User: A phenylalanine on a strand of the protein-export chaperone SecB lies beside a helix, forming a greasy patch with acidic residues at its edges. I have a nanobody aimed at that site.

SecB target: MSDQQAVFSIEKIYVRDFSVEVPHAPQIYLEREAPAISVQIQTTATDVSEGVFEVVVTVTVTAKKEEKVFFLVEAAQAGIFQIKNVPEQEMEPVLAVGCPNILFPYVRETISDAVNRAGFPPVILAPVNFEALYQQRATEQAAATNAAPTSLQ

Starting nanobody: QVQLVESGGGLVQPGGSLRLSCAASGFTFNLFPKGWFRQDPGKEREFVAALIGPRGITAYADSVKGRFTISRDNAKNTLYLQMNNPKPEDTAVYYCARAKSLGGGFREEDFAYWGQGTQVTVSS

In silico complex, binder last:
């Protein structure tokens, strides 16, 4: 039998999409109270070709007090990964947990830098349990499909 | 290249049963969410059922819960829709589909690969 060795390689890491908004500039910089920070994280994986995948970790940070938005920052951190000779049952954990963990420090830095460049104290993203996030997302996706209207076409 | 081919459509009497099949190729079968949609002429395509991930979590449209069952055969790379107790309202072209990516939703826009469809007609 031929000797087949598992391949996992990082082919590229890049920011796929990035936005910074301060919708109430310049008056917002006169505010003296700190806003509340909310963070939303989503991950996706798409096959590019056989054994080659794009994984994207998208982080959206919203800072607001009551309904007044201080800033909005979103970054979609992507990577292209080659994954070959890996058992089928291991593919999903690699793409849904392993790859996002590799990408997350990059998006953490991008978000922190962006918030600082927008004139606010940096936001440092807390560690994320991507396995837990993956399991929760599967359940939420099923529920949203059953409840949501037909998508816009 | 991803391919999805439906079969098993046809005429069925109300209260009977019919099983649709979808032969899949060109991708890691168990990795991506897969499902069934249906469409009446002149209407938008609507969600019927999906299988999510290797653990086989299922989702169903309310209109088919308890009557339809989605399943798969990993050895044959085949997705099934068992249609029990069909009603005239279930008459449609049924499409097998695969999600664009892991982690997306199950709206029509989240699916990138589609079969050609198989007609199911429930007589009245």
């Amino acid at each position: 039998m031929s000797d087949q060795q598992a391949v996992f390689s990082i082919e590229k890491i890049y920011v796929r999409d990035f936005s910074v908004e301060v919708p109430h500039a310049p008056q917002i910089y006169l505010e003296r109270e700190a806003p509340a920070i909310s963070v939303q994280i989503q991950t996706t994986a798409t096959d590019v070709s056989e054994g080659v995948f794009e994984v994207v970790v998208t982080v959206t940070v919203t800072a607001k007090k009551e309904e007044k938005v201080f800033f909005l920052v979103e970054a979609a951190q992507a990577g292209i990964f080659q994954i070959k000779n890996v058992p089928e049952q291991e593919m999903e954990p690699v793409l849904a947990v392993g790859c996002p963990n590799i990408l997350f420090p990059y998006v953490r830095e991008t978000i922190s830098d962006a918030v600082n460049r927008a004139g606010f104290p940096p936001v440092i993203l807390a560690p994320v349990n991507f396995e837990a996030l993956y399991q929760q997302r599967a359940t939420e996706q099923a529920a949203a499909t059953n409840a949501a209207p037909t998508s816009l076409q | 290249q991803v391919q999805l081919v439906e079969s098993g459509g046809g005429l069925v009497q109300p209260g009977g049963s019919l099983r649709l099949s979808c032969a899949a190729s060109g991708f890691t079968f168990n990795l991506f969410p897969k499902g069934w949609f249906r469409q009446d002429p002149g209407k938008e395509r609507e969600f019927v059922a999906a299988l999510i991930g290797p653990r086989g979590i299922t989702a169903y449209a309310d209109s088919v819960k308890g009557r339809f069952t989605i399943s798969r055969d990993n050895a044959k790379n085949t997705l099934y829709l068992q249609m029990n107790n069909p009603k005239p309202e279930d008459t449609a072209v049924y499409y097998c589909a695969r999600a664009k990516s892991l982690g997306g939703g199950f709206r029509e826009e989240d699916f990138a690969y589609w079969g050609q469809g198989t007609q199911v007609t429930v007589s009245s």

How does it sit?

Model: Binder L31 in CDR1 nestles among target F53, M91, E92 and L95. In CDR3, binder R98 forms a salt bridge with target D47, and L102 pairs backbones with target A45. Numbering runs sequentially along each chain, with no antibody scheme. The structures and binding outcomes here are all predictions, with no measurements behind them.

User: How's binding affected by the binder mutations L31→F, G103→F and G104→R?

Model: Very negatively, the prediction says. The variant has no reliable placement. L31 fits the greasy patch, while the glycine backbones hydrogen-bond to target R137 and Q141. Three larger side chains may overcrowd these spots.

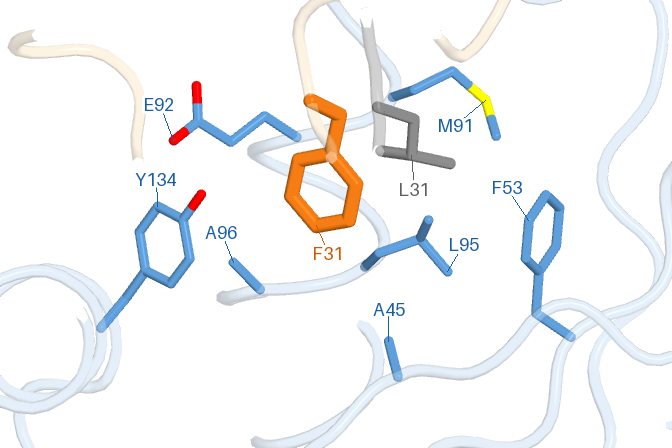
L31→F near target F53, M91, E92 and L95, with the old side chain gray, the new one orange and target residues blue. Dashes in these pictures mark polar contacts in a single prediction; the text counts only contacts that most of the models share.

User: Explain what L31→I, I52→T and R98→P do to binding.

Model: They are predicted to impair it severely, leaving the pose uncertain. Binder I52 only grazes target A142, so the likelier causes are isoleucine's different branching at the patch and proline's removal of the salt bridge to D47.

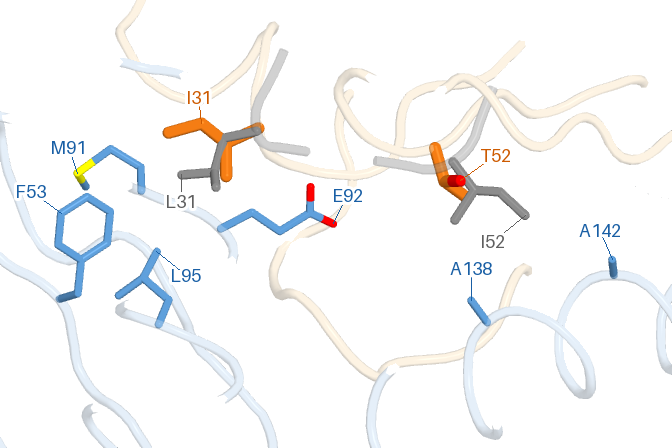
L31→I and I52→T with target F53, M91, L95 and A142.

User: What happens when the binder carries F27→W, F106→H and Y113→L?

Model: Binding probably stays level. W27 reaches target E50 and F53, H106 keeps target Q141 but releases T145, and L113 gives up a faint touch on D47. The pose shifts, and gains elsewhere seem to balance losses. The starting design remains the current lead.

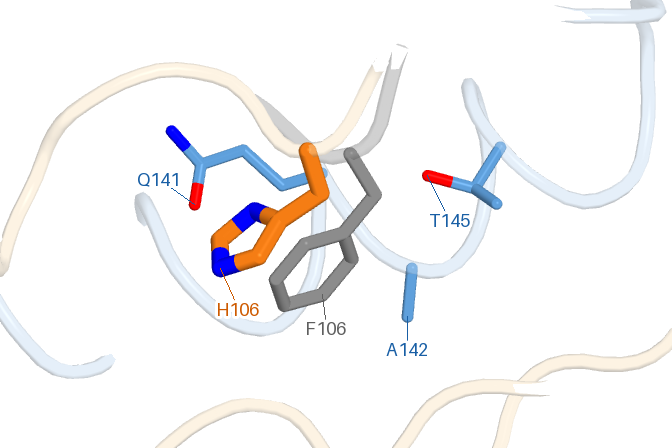
F106→H beside target Q141, A142 and T145.

User: How's binding affected by F29→Y and R107→G?

Model: It isn't, really, in the model, although the pose moves. Either ring at binder position 29 just brushes target E88, and position 107 has no lasting contact before or after. Neither mutation is kept.

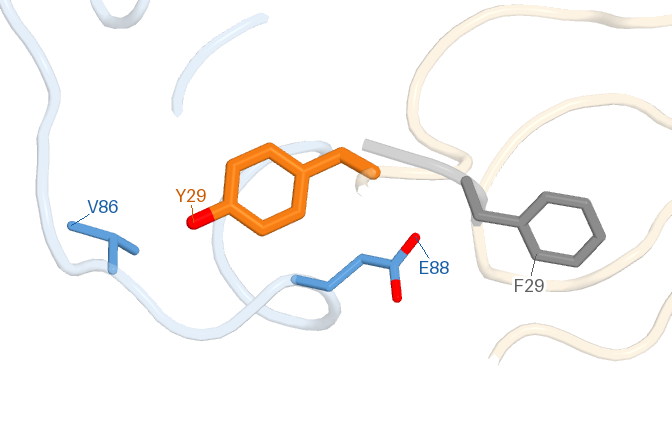
F29→Y near target V86 and E88.

User: Explain the effect of L31→D, G103→K and F106→V.

Model: Predicted binding falls sharply, with no dependable pose. Aspartate brings negative charge to a hydrophobic patch next to target E92, lysine could repel target R137, and valine has less reach toward Q141 and T145. Any of these could contribute.

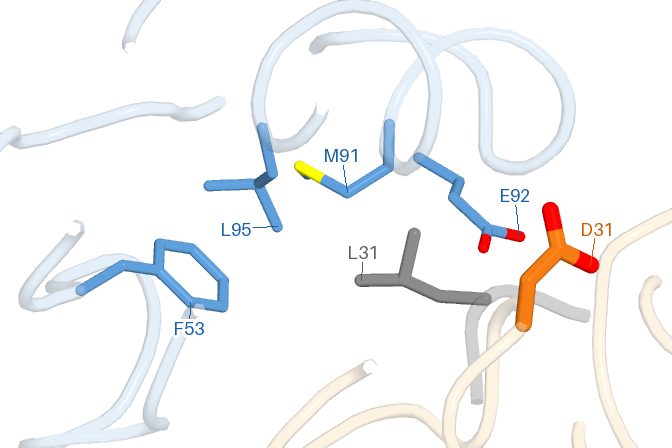
L31→D among target F53, M91, E92 and L95.

User: What happens with F32→N, R98→H and G103→W?

Model: Binding probably deteriorates a great deal, and the model cannot settle on a complex. The variant removes the ring lying against target D47 and F53 and swaps the arginine serving D47 for a shorter, mostly neutral histidine. Tryptophan may also be too bulky beside target R137.

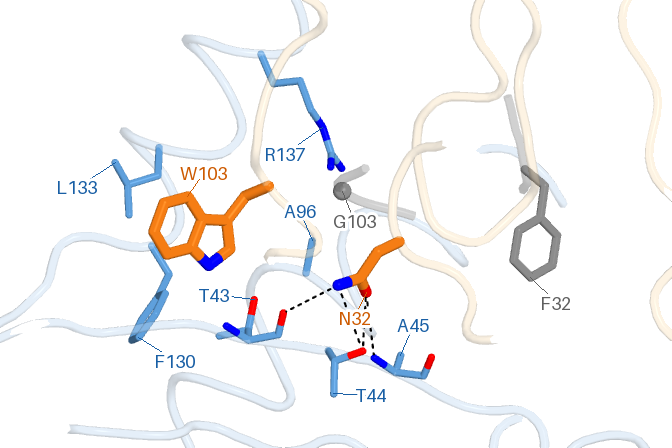
G103→W and F32→N, with target T44, A45, L133 and R137.

User: How's binding affected by F27→Y, L31→R and G104→R?

Model: Very negatively, by prediction, with no trustworthy placement. Binder F27 is peripheral, hardly reaching target D47. More plausibly, one arginine spoils the nonpolar fit against F53 and M91, or the other crowds the backbone's approach to Q141.

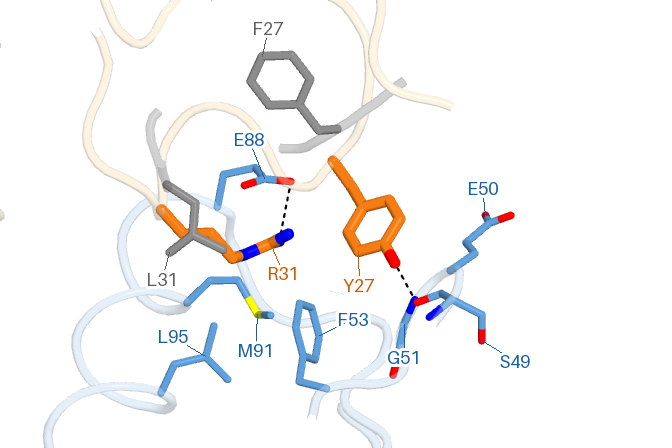
L31→R and F27→Y near target E50, F53, M91 and L95.

User: Explain what F29→Y, G53→S and R55→W do.

Model: They are expected to impair binding greatly, leaving no clear pose. The original residues only skim target E88, E92 and Q135, respectively, so the contacts don't explain it. F29→Y is tolerated in an earlier variant, which points toward the two CDR2 mutations.

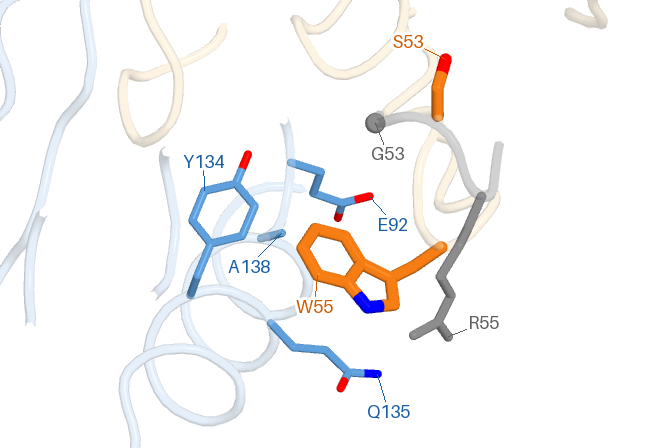
R55→W and G53→S beside target E92, Y134, Q135 and A138.

User: What happens when the binder carries N30→S and F106→Y?

Model: Binding probably improves. Y106 keeps the ring against target Q141 and T145 and adds a backbone hydrogen bond with T145, while binder L102 gains contact with target Y134. These may outweigh S30 losing the hydrogen bond that N30 makes with target E88. This variant becomes the current lead.

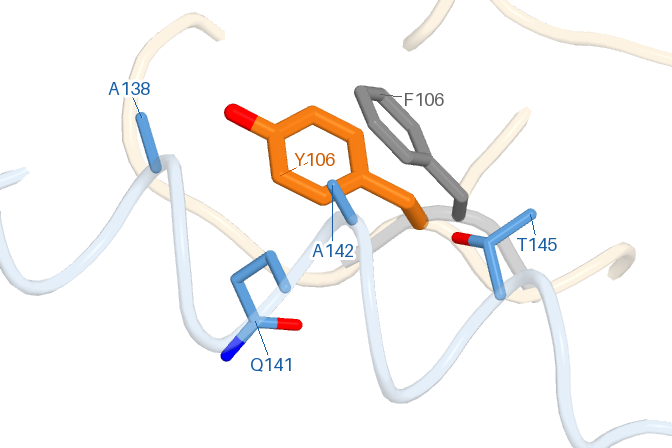
F106→Y along target A138, Q141, A142 and T145.

User: How's binding affected by I57→T, K100→E and Y106→F?

Model: Hardly at all, as computed. Binder position 57 still grazes target A142, and position 100 stays at the fringe of T46 and D47 despite its reversed charge. F106 holds Q141 but loses T145, so tyrosine's extra bond appears dispensable here. The current lead stands.

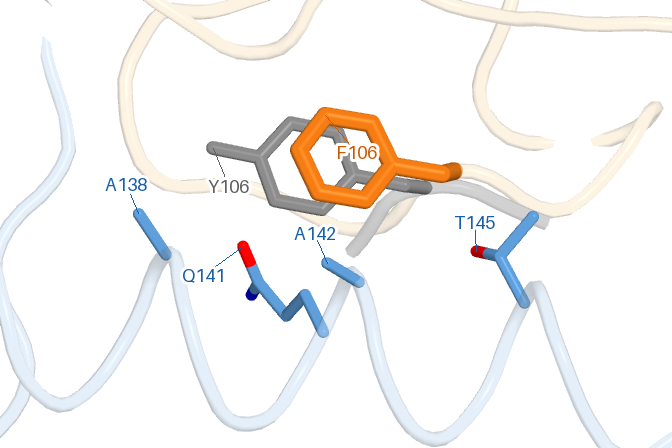
Y106→F next to target Q141, A142 and T145.

User: Explain what P54→V, L102→I and G104→A do.

Model: They are predicted to enhance binding. I102 preserves the backbone pairing with target A45 and trades Y134 for F53. A104 restores a backbone hydrogen bond to Q141 that has faded in the current lead, while V54 sits more loosely by E92 than proline. The pose shifts, binder S30 bonds to target E88, and binder I52 and I57 meet the helix at Q141 and A142, although L31 loses L95. All three mutations carry forward, their separate shares unknown.

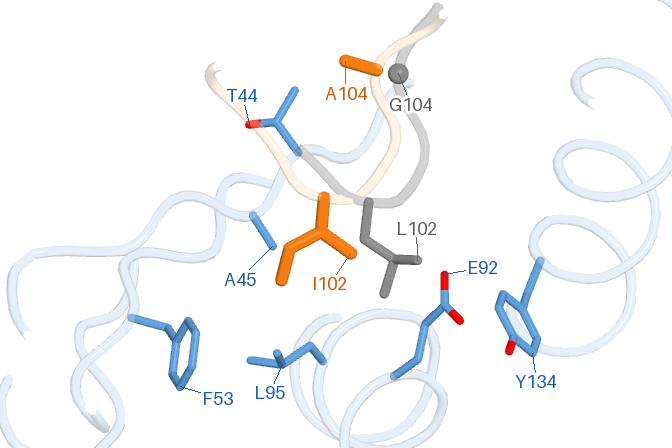
L102→I and G104→A with target T44, A45, F53 and Y134.

User: What happens with S30→N, V54→S and I102→L?

Model: Binding probably deteriorates. N30 loses serine's hydrogen bond to target E88, and L102 keeps A45 but slips off F53. S54 gains hydrogen bonds with E92, apparently too little compensation, perhaps because exposed polar groups already bond well to water. The current lead is retained.

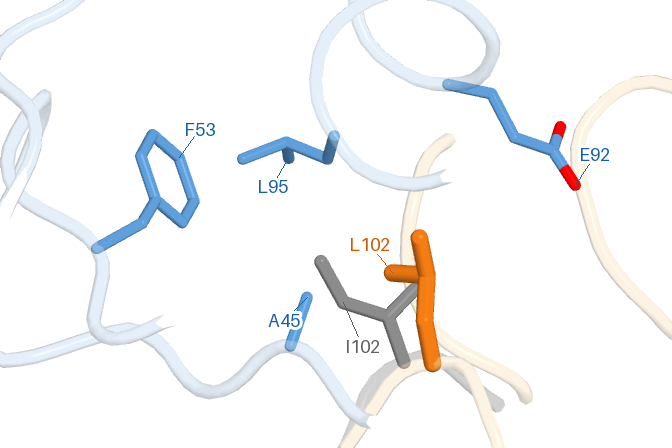
I102→L near target A45, F53, E92 and L95.

User: How's binding affected by T28→E, L31→F and R98→S?

Model: Very negatively in the prediction, which finds no convincing arrangement. Serine cannot replace the salt bridge to target D47, and phenylalanine may not fit leucine's place against F53, M91 and E92. Glutamate also adds charge where binder T28 skirts that patch.

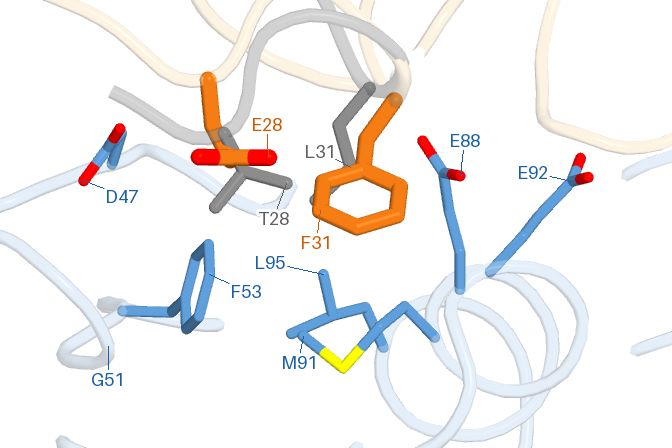
L31→F and T28→E with target D47, F53, E88 and M91.

User: Explain what P33→E, I52→S and G103→N do.

Model: They enhance predicted binding. Where glycine makes only glancing contact, N103 rests against target Y134 and R137 and forms a backbone hydrogen bond with R137. E33, replacing a proline with no steady contact, bonds to Q141 but sits near the like charge of E92. S52 largely releases Q141. As the pose shifts, binder R55 gains a salt bridge to target E92 and a bond to Y134's backbone, which may offset that repulsion. The trio becomes the current lead.

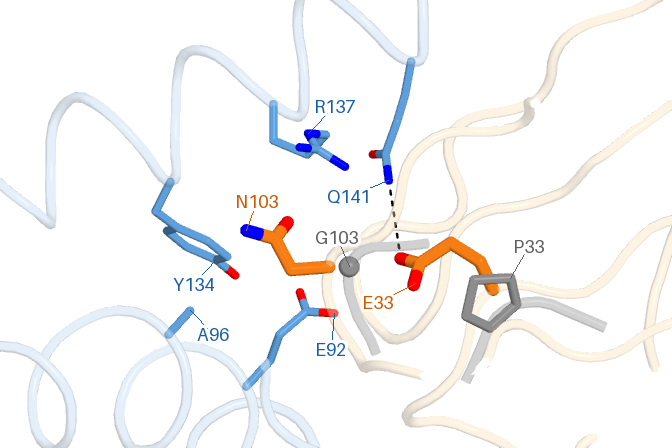
G103→N and P33→E among target E92, Y134, R137 and Q141.

User: What happens when the binder carries R55→N, R98→E and S101→T?

Model: Binding probably deteriorates drastically, with no credible pose. The salt bridges to target E92 and D47 both lose their arginine, and E98 would put acid against acid. Threonine's extra methyl might also disturb the place where binder S101 touches target T44 and bonds to A45's backbone.

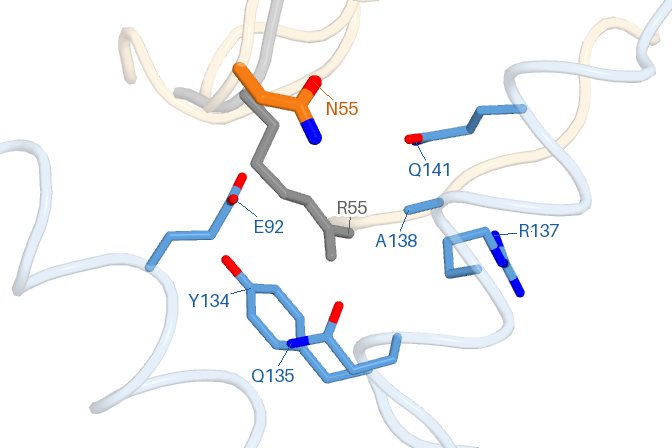
R55→N, overlaid on the current lead's pose, with target E92, Y134, A138 and Q141.

User: Which design comes out best overall?

Model: The one combining N30→S, P33→E, I52→S, P54→V, L102→I, G103→N, G104→A and F106→Y. It is predicted to bind far better than the start, with a confidently modelled interface.

Final nanobody: QVQLVESGGGLVQPGGSLRLSCAASGFTFSLFEKGWFRQDPGKEREFVAALSGVRGITAYADSVKGRFTISRDNAKNTLYLQMNNPKPEDTAVYYCARAKSINAGYREEDFAYWGQGTQVTVSS

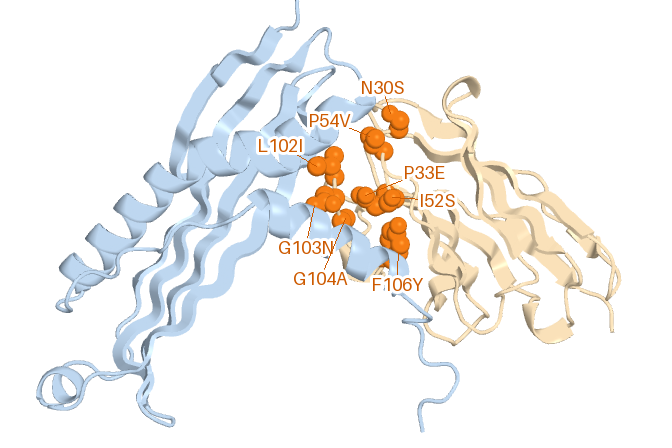
The whole final complex, with SecB pale blue, the nanobody pale orange and side chains that differ from the start as orange spheres.

User: So what does this target want from a binder?

Model: The predictions favor leucine at binder position 31 against target F53, M91 and E92, and arginine at 98 facing D47. Every variant altering either fares far worse, though always alongside other mutations, so their individual importance is an inference. A second arginine, at 55, links target E92 with the helix bearing Y134.

In CDR3, they favor serine at 101 and a branched hydrophobic residue at 102, isoleucine in the best design, along the strand at target A45. Asparagine at 103 and alanine at 104 suit the backbone bonds to target R137 and Q141, and a ring at 106 suits the surface by Q141. In CDR1, serine at 30 supplies a hydrogen bond to target E88.

They argue against charge or a different shape at 31, removing the arginines at 55 and 98, and large aromatic or long basic side chains at 103 or 104.